Biochemist: The target is the small ribosomal subunit protein uS10m from Rhabditomorpha, possibly a single domain of it.
Target sequence: MMPDKLFRSIELEYRGHDPAVLKSYTKFLNSVCSHLNLTKGRFKILPYVRWVQYALRSKFVHKKYKLHYETRTYIRRFEVLNLTGSTASTFLEYIERNIPEGVGMRVGYVEMQPLPPTITSKQ
Starting minibinder, the first parent: DDELRYRTRYIWILKANGGLLVLVVVVDEDGDDERRIRLYLNASPELIPLFQQLFPDVFDDIVIRIVQ

In silico complex, binder last:
């Protein structure tokens, strides 16, 4: 018999350049949580980050054309709580297989580990 | 909870051009030493600039090896 891993939390932070895509993915995440009967934690829509790529171009015609390289990175965080290892594995497989084009995602998870045997032998 | 150790893991995933870039970082909450695990993808190196645009701080602390 092998005990399942226990996850205190799984936090998903997904970023992309199209806020509608992130909204659609949020709906997908809610659907998965409902299907797997998962407990949701915090959900946040964070302020976008502005990134201007200017110094990587060779010769510019004039200064005003340099501003066309602005991009906005939209950010959302979605948290799921108290998962077993098997449920977490299923959840992660679903979210990985369905990440939209152009979206990057940080998956942060905190798993509980048993103490080494010499420590757990204390009463 | 006091009798348990916690291990924090971060996985970064980027979907673009039909490819997938995955980076894995393992951080031990109780230790001073960060352990970093790098997953290598069959994706093109062109995905790295897009990944840096979305997560600009990650590459400061991660060594990336591209396996072709």
């Amino acid at each position: 018999m092998m005990p399942d891993k226990l996850f205190r939390s799984i936090e998903l932070e997904y970023r992309g350049h199209d806020p509608a895509v992130l909204k659609s993915y949020t709906k997908f995440l809610n659907s998965v949580c409902s299907h797997l009967n998962l407990t949701k934690g915090r959900f946040k829509i964070l302020p976008y980050v502005r990134w201007v790529q200017y110094a990587l171009r060779s010769k510019f015609v004039h200064k005003k054309y340099k501003l066309h390289y602005e991009t906005r990175t939209y950010i959302r965080r979605f948290e799921v709580l108290n998962l077993t290892g098997s449920t977490a594995s299923t959840f992660l497989e679903y979210i990985e297989r369905n990440i939209p084009e152009g979206v990057g995602m940080r998956v942060g998870y905190v798993e509980m580990q048993p103490l080494p045997p010499t420590i757990t032998s204390k009463q | 909870d006091d009798e348990l150790r916690y291990r924090t893991r971060y996985i970064w995933i980027l979907k673009a051009n039909g490819g997938l870039l995955v980076l894995v970082v393992v951080v031990d909450e109780d230790g001073d030493d960060e352990r970093r695990i790098r997953l290598y993808l069959n994706a093109s190196p062109e995905l790295i600039p897009l990944f840096q645009q979305l997560f600009p701080d990650v590459f400061d602390d991660i060594v990336i090896r591209i396996v072709q």
Every structure and every change in binding discussed here is computed, not measured. Take the first mutant: R7 to K, R9 to Q and F55 to Y. In the parent, R7 and R9 lie on the binder's first strand, pairing through their backbones with the target's E111 and Y109 and resting their side chains on Q113 and Y109. F55, in a loop, covers the target's R15, G104, M105 and R106. What happens?

Structural biologist: The mutant is predicted to bind about as well as the parent, so the parent stays. Both backbone pairings survive. K7 loses its contact with Q113, while Q9 adds a hydrogen bond to Y109. The Y55 side chain hydrogen-bonds to the backbone of the target's E13 and R106 but gives up M105. Gains and losses probably offset each other.

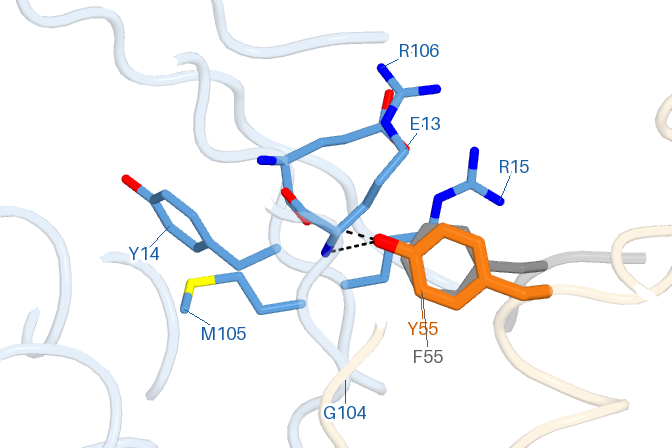
Close-up of F55 to Y, with the old side chain in gray, the new one in orange and the target's E13, Y14, R15, G104, M105 and R106 in blue. These views use one predicted model apiece and draw its polar contacts as dashes; the discussion ignores those that don't recur across predictions.

Biochemist: Next, Y6 to W and L50 to F. Y6, on the first strand, lies against the target's R8, V110 and M112. L50, on the first helix, only grazes H17.

Structural biologist: The modelled interface neither improves nor deteriorates, and the parent is kept. W6 holds all of Y6's contacts and adds E111, whereas F50 has no lasting contact with the target. One large aromatic ring has replaced another at position 6, which may be why so little changes.

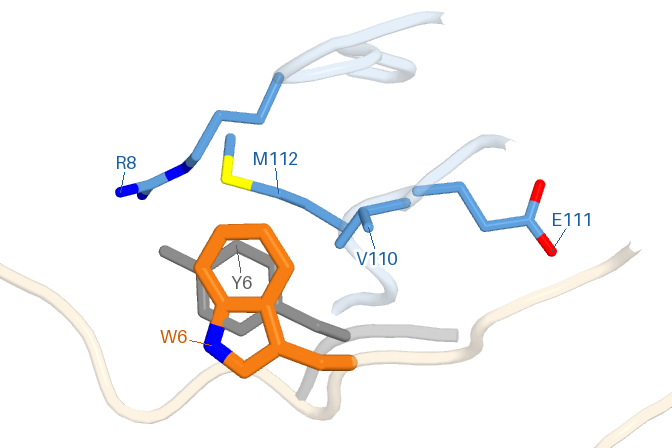
Close-up of Y6 to W beside the target's R8, V110, E111 and M112.

Biochemist: The next mutant carries E3 to K and R9 to M. E3 sits in the loop before the first strand, just within reach of the target's L115. R9 pairs with Y109 and packs against it.

Structural biologist: No real change in binding is predicted, so the parent stands. K3 gains backbone pairing with L115, and M9 keeps both the pairing and the packing on Y109. Nearby, the binder's K15 exchanges some contacts for a hydrogen bond to the backbone of R97. At position 9, a long uncharged side chain apparently can cover the tyrosine too.

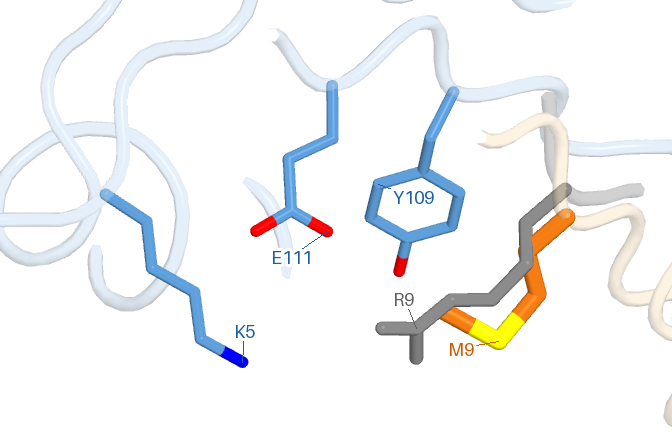
Close-up of R9 to M beside the target's K5, Y109 and E111.

Biochemist: Now R5 to S and I11 to M, both on the first strand. R5 pairs with the target's Q113 and packs on L115; I11 pairs with V107 and packs on Y109.

Structural biologist: This mutant is predicted to match the parent, which is retained. S5 is too short to keep the L115 contact, and M11 shifts its packing from Y109 to V107, yet both backbone pairings remain. That shared pairing may be what steadies this stretch.

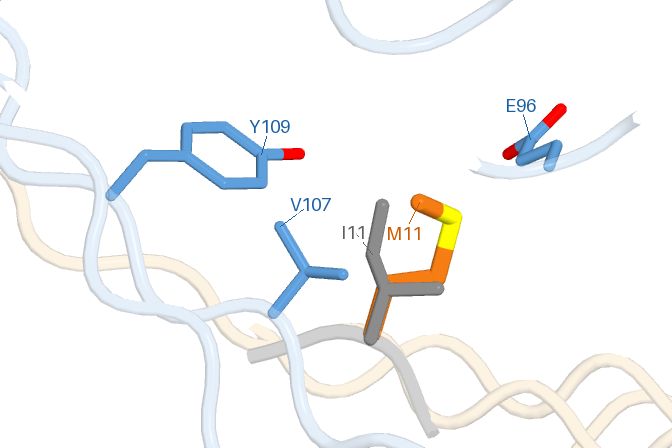
Close-up of I11 to M beside the target's E96, V107 and Y109.

Biochemist: Consider T8 to Y, Y10 to F and N17 to K. On the first strand, T8 brushes the target's Y109 and V110, and Y10 packs on R106 and G108. N17, in the following loop, makes a backbone hydrogen bond to E101.

Structural biologist: Together they are predicted to impair binding, and the parent is kept. The model doesn't place this mutant reliably, so there are no new contacts to read and no way to say which substitution is responsible.

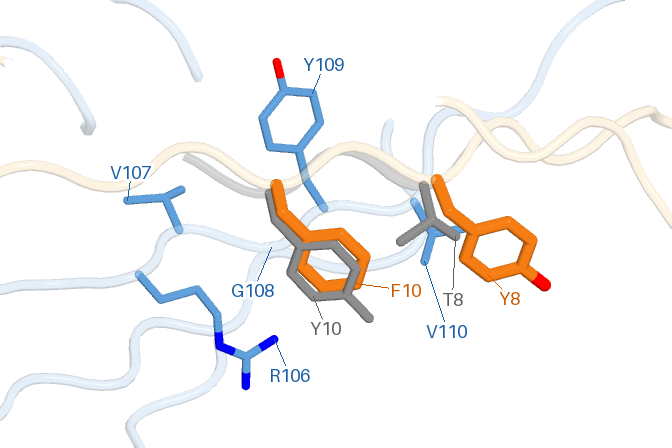
Close-up of T8 to Y and Y10 to F beside the target's R106, V107, G108, Y109 and V110.

Biochemist: What of R9 to K with F55 to M? R9 again pairs with and packs on Y109, and F55 covers R15, G104, M105 and R106 of the target.

Structural biologist: The pair is predicted to destabilize the complex, so the parent remains. The binding pose is again uncertain. M55 lacks the aromatic ring that F55 and the tolerated Y55 share, which may matter, but R9 to K changed alongside it and could equally be at fault.

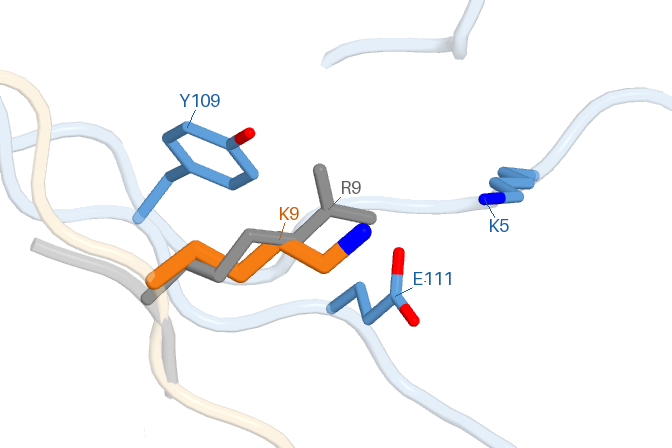
Close-up of R9 to K beside the target's K5, Y109 and E111.

Biochemist: Then G18 to T and L54 to K. G18 is a loop residue just touching the target's E101. L54, at the end of the first helix, packs on R15 and H17 and makes a backbone hydrogen bond to R15.

Structural biologist: The modelled interface deteriorates badly, and the parent stays. No dependable pose emerges. A likely contributor is the loss of L54's nonpolar side chain, replaced by a charged one, though G18 to T can't be cleared.

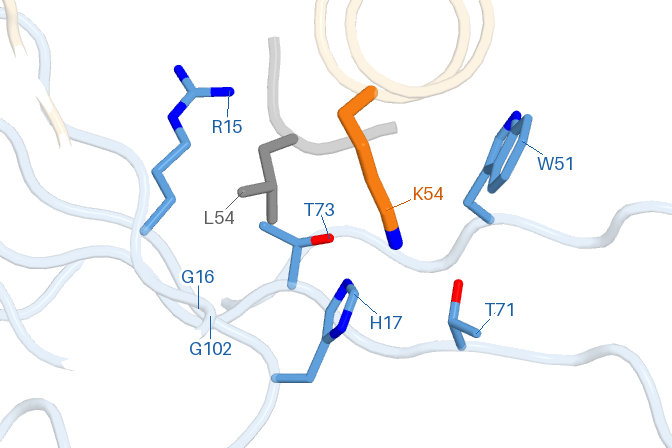
Close-up of L54 to K, laid onto the earlier design's pose, with the target's R15, G16, H17, W51, T71, T73 and G102.

Biochemist: Try I13 to M, A16 to L and L54 to D. I13 packs on the target's E96 and I99 and pairs with M105; A16, at the strand's end, lightly touches E101; L54 has the contacts just described.

Structural biologist: This triple mutant is predicted to impair binding, though less drastically than the last one. The parent is unchanged. The pose is uncertain here too. Position 54 has again swapped a nonpolar side chain for a charged one, this time negative, so losing the greasy contact is a plausible common thread, not a proven one.

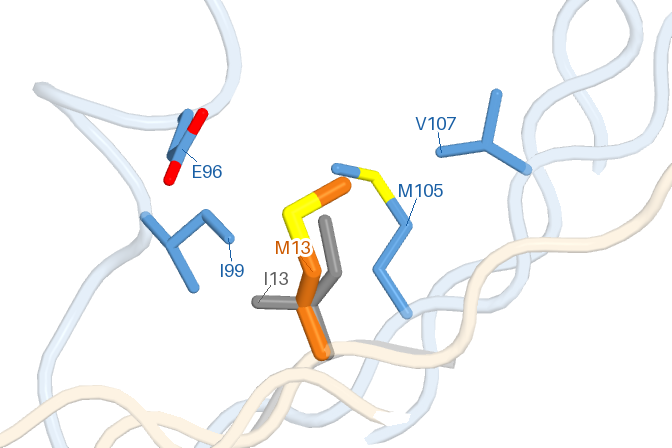
Close-up of I13 to M beside the target's E96, I99, M105 and V107.

Biochemist: Next come L4 to Y and K15 to R, at opposite ends of the first strand. L4 packs on the target's M112. K15 packs on I99, P100 and E101 and pairs with G102 and V103.

Structural biologist: The mutant is predicted to improve binding and becomes the new parent. Y4 reaches beyond M112 to Q113 and P114. R15 keeps all of K15's contacts, and its side chain adds hydrogen bonds to the backbone of E96 and I99. E3 now pairs with L115 as well. Larger, more versatile side chains probably help, but the two substitutions aren't separated.

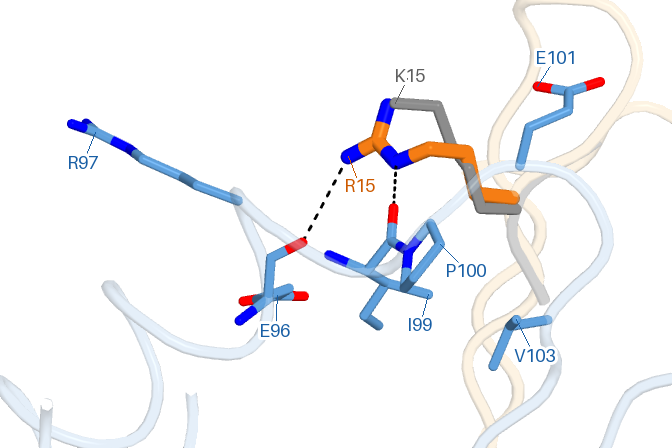
Close-up of K15 to R beside the target's E96, R97, I99, P100, E101 and V103.

Biochemist: On that parent, Y6 to R and L14 to F. Y6 now packs on the target's V110 and M112, and L14 on G104.

Structural biologist: A large predicted gain in binding follows, and this mutant becomes the parent. R6 rests on the same two residues as Y6 did, while F14 spreads over G102, V103 and G104. L54 also reaches G16, although R7, Y10 and I11 each lose a contact. The bulky aromatic ring at 14 plausibly covers the glycine-rich stretch better, but R6 may contribute too.

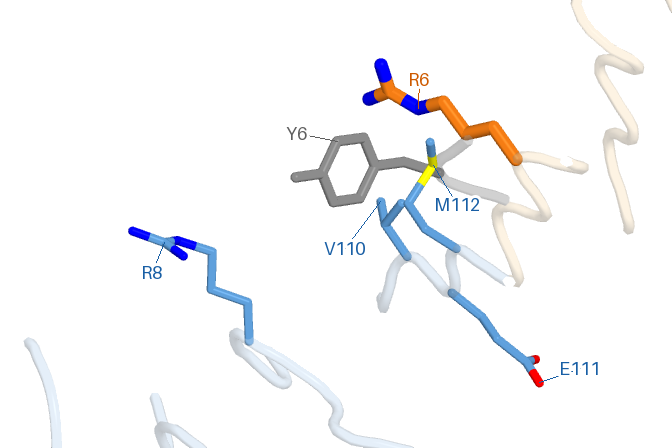
Close-up of Y6 to R beside the target's R8, V110, E111 and M112.

Biochemist: Now E3 to D, Y10 to E and L20 to R. E3 pairs with the target's L115, Y10 grazes R106, V107 and G108, and L20, on the second strand, has no lasting contact.

Structural biologist: The complex is predicted to be strongly destabilized, so the parent stays. Oddly, the contacts look favorable: D3 keeps its pairing, E10 forms a salt bridge with R106, and R20 forms one with E96. The binder's R9 does come close to the like-charged K5, but nothing here accounts for so large a loss.

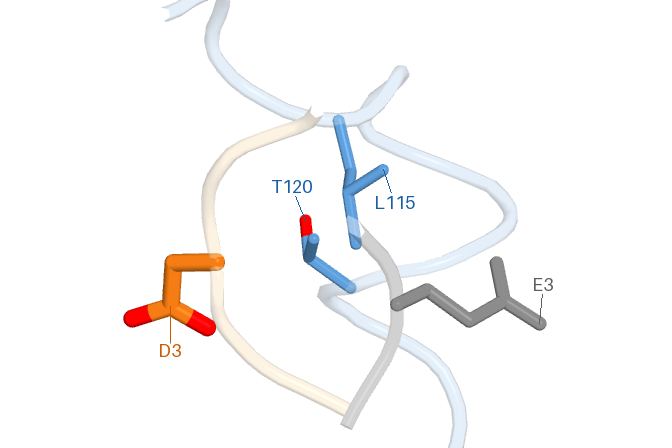
Close-up of E3 to D, with the old binder laid onto the new pose, beside the target's L115 and T120.

Biochemist: Take E3 to D with R7 to L. E3 pairs with L115, and R7 pairs with E111.

Structural biologist: Predicted binding holds level, and the parent is retained. Both pairings persist. L7 gains packing on Q113, while T8 loses V110. D3 was also in the previous mutant, so it is unlikely to explain that loss by itself.

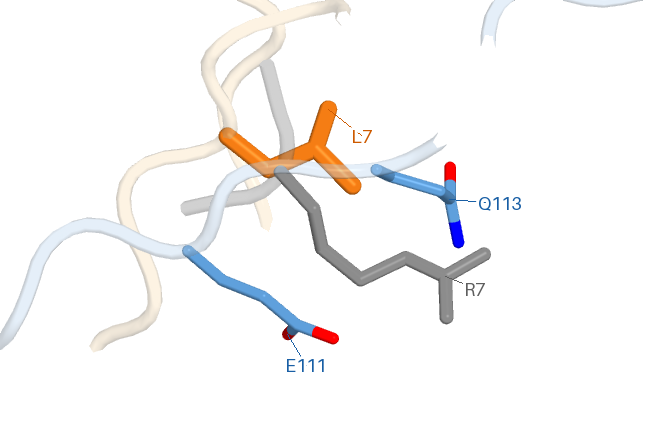
Close-up of R7 to L beside the target's E111 and Q113.

Biochemist: L20 to R, V22 to I and V67 to N come together. The first two are on the second strand and the third is on the second helix; none of the original residues has a steady contact with the target.

Structural biologist: The modelled interface improves, and this mutant becomes the parent. R20 forms a salt bridge with E96, whereas I22 and N67 still don't touch the target. Elsewhere, the binder's D57 and D61 gain salt bridges to the target's R15 and R106, while the binder's R15 loses some packing and one backbone pairing. Opposite charges offer a likely reason, but no single substitution can claim the gain.

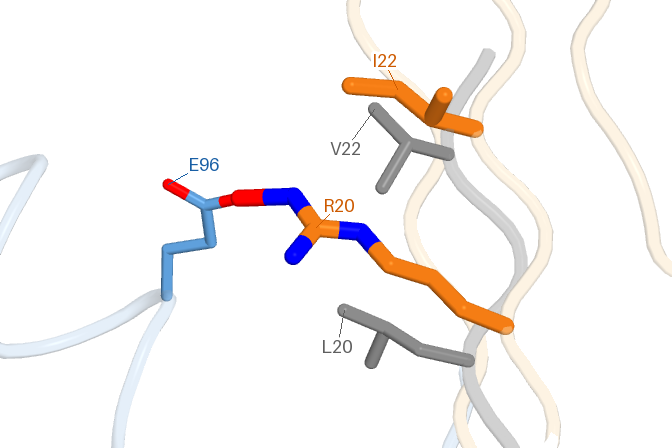
Close-up of L20 to R and V22 to I beside the target's E96.

Biochemist: Consider N17 to G, V24 to F and S44 to T. N17 makes a backbone hydrogen bond to E101; V24, on the second strand, and S44, in a loop, don't contact the target.

Structural biologist: The mutant is predicted to be on a par with the parent, which stays. G17 keeps the bond to E101, as it can because the backbone makes it. F24 and T44 remain away from the target.

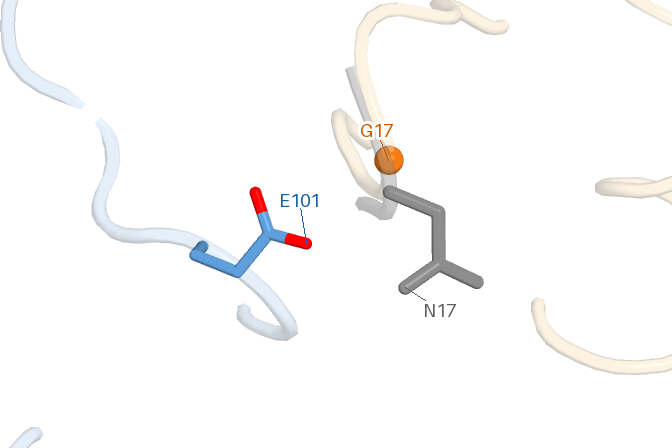
Close-up of N17 to G beside the target's E101.

Biochemist: At the binder's start, D2 to P and E3 to D. D2 has no steady contact; E3 pairs with L115.

Structural biologist: Binding is predicted to stay essentially unchanged, so the parent is kept. P2 just brushes L115, and D3 retains the pairing. Aspartate carries the same charge as glutamate, which fits the small effect.

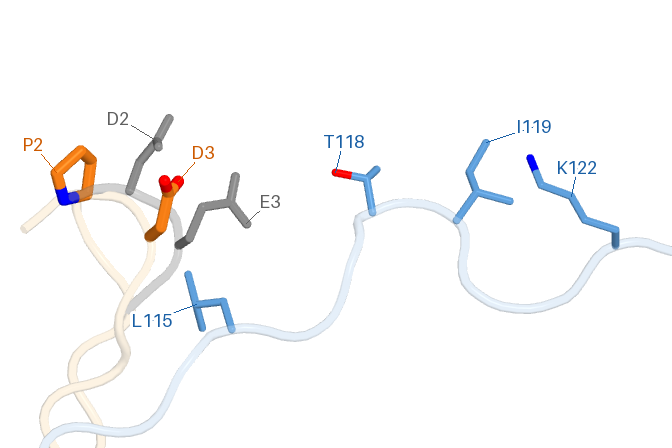
Close-up of D2 to P and E3 to D beside the target's L115, T118, I119 and K122.

Biochemist: What about E3 to D, R7 to L and N17 to G together? Their backbones bond to L115, E111 and E101, respectively.

Structural biologist: This combination is predicted to impair binding, and the parent stands. All three backbone links survive, and L7 again packs on Q113. The contacts don't explain the loss, particularly as each substitution has appeared in a mutant that held level.

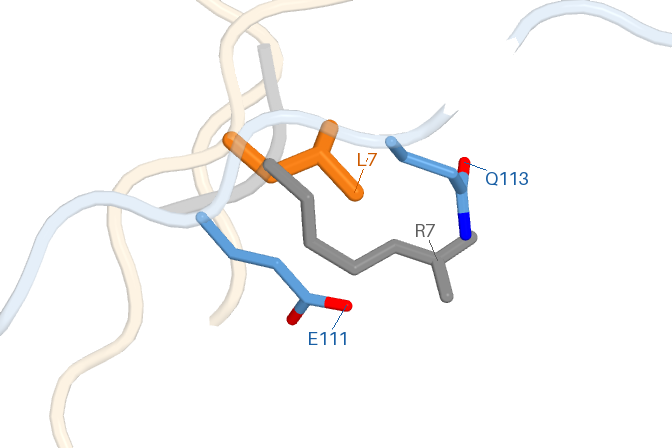
Close-up of R7 to L beside the target's E111 and Q113.

Biochemist: And N17 to G with V58 to E? N17 bonds to E101 through its backbone, and V58, on the second helix, has no steady contact.

Structural biologist: The mutant is predicted to destabilize the complex severely, so the parent is kept. G17 holds its bond, and E58 gains a salt bridge with R106. Yet F14 loses G102 and V103, and D57 loses its salt bridge with the target's R15. One new charge pair probably doesn't repay that disruption.

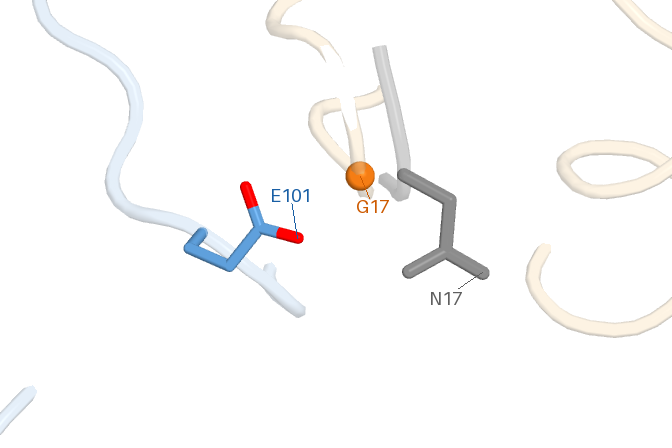
Close-up of N17 to G beside the target's E101.

Biochemist: Which design finishes best?

Structural biologist: The parent from the L20 to R, V22 to I and V67 to N mutant. It also carries Y4, R6, F14 and R15, and its predicted binding is far better than the starting design's.
Final design: DDEYRRRTRYIWIFRANGGRLILVVVVDEDGDDERRIRLYLNASPELIPLFQQLFPDVFDDIVIRINQ

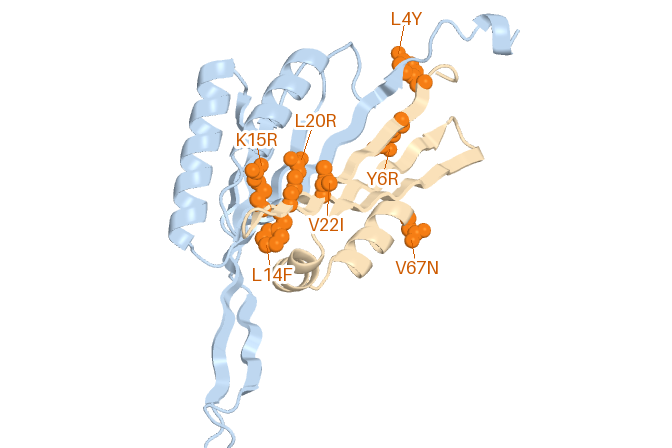
The whole final complex, with the target in pale blue, the binder in pale orange and the side chains that differ from the start as orange spheres.

Biochemist: So what does this target want from a binder?

Structural biologist: The predictions favor a first strand, roughly positions 3 to 15, that pairs its backbone with the target's G102 to L115. Where pairing dominates, side chains have latitude: position 3 accepts K or D, 5 accepts S, 11 accepts M, and 7 accepts K or L, though L7 also appears in one weaker mutant.

Other positions look choosier. Y at 4, R at 6, a broad aromatic F at 14 and R at 15 all arrived with gains, but in pairs, so their shares are unknown. R at 20 suits the acidic E96, although it also appears in a mutant that fared badly. Position 54 is best left nonpolar, since both K and D came with losses. Position 55 seems to want an aromatic ring: Y was tolerated, while M came with a loss. At 9, Q and M passed, but K did not in its one pairing.

The predictions also advise caution in replacing Y10, I13 or G18, and in placing a glutamate at 58, though none was tested alone. Acidic D57 and D61 suit the target's R15 and R106. Still, E10 and E58 each gained a salt bridge to R106 in mutants that fared much worse, so a new charge pair is no substitute for preserving the packing around it.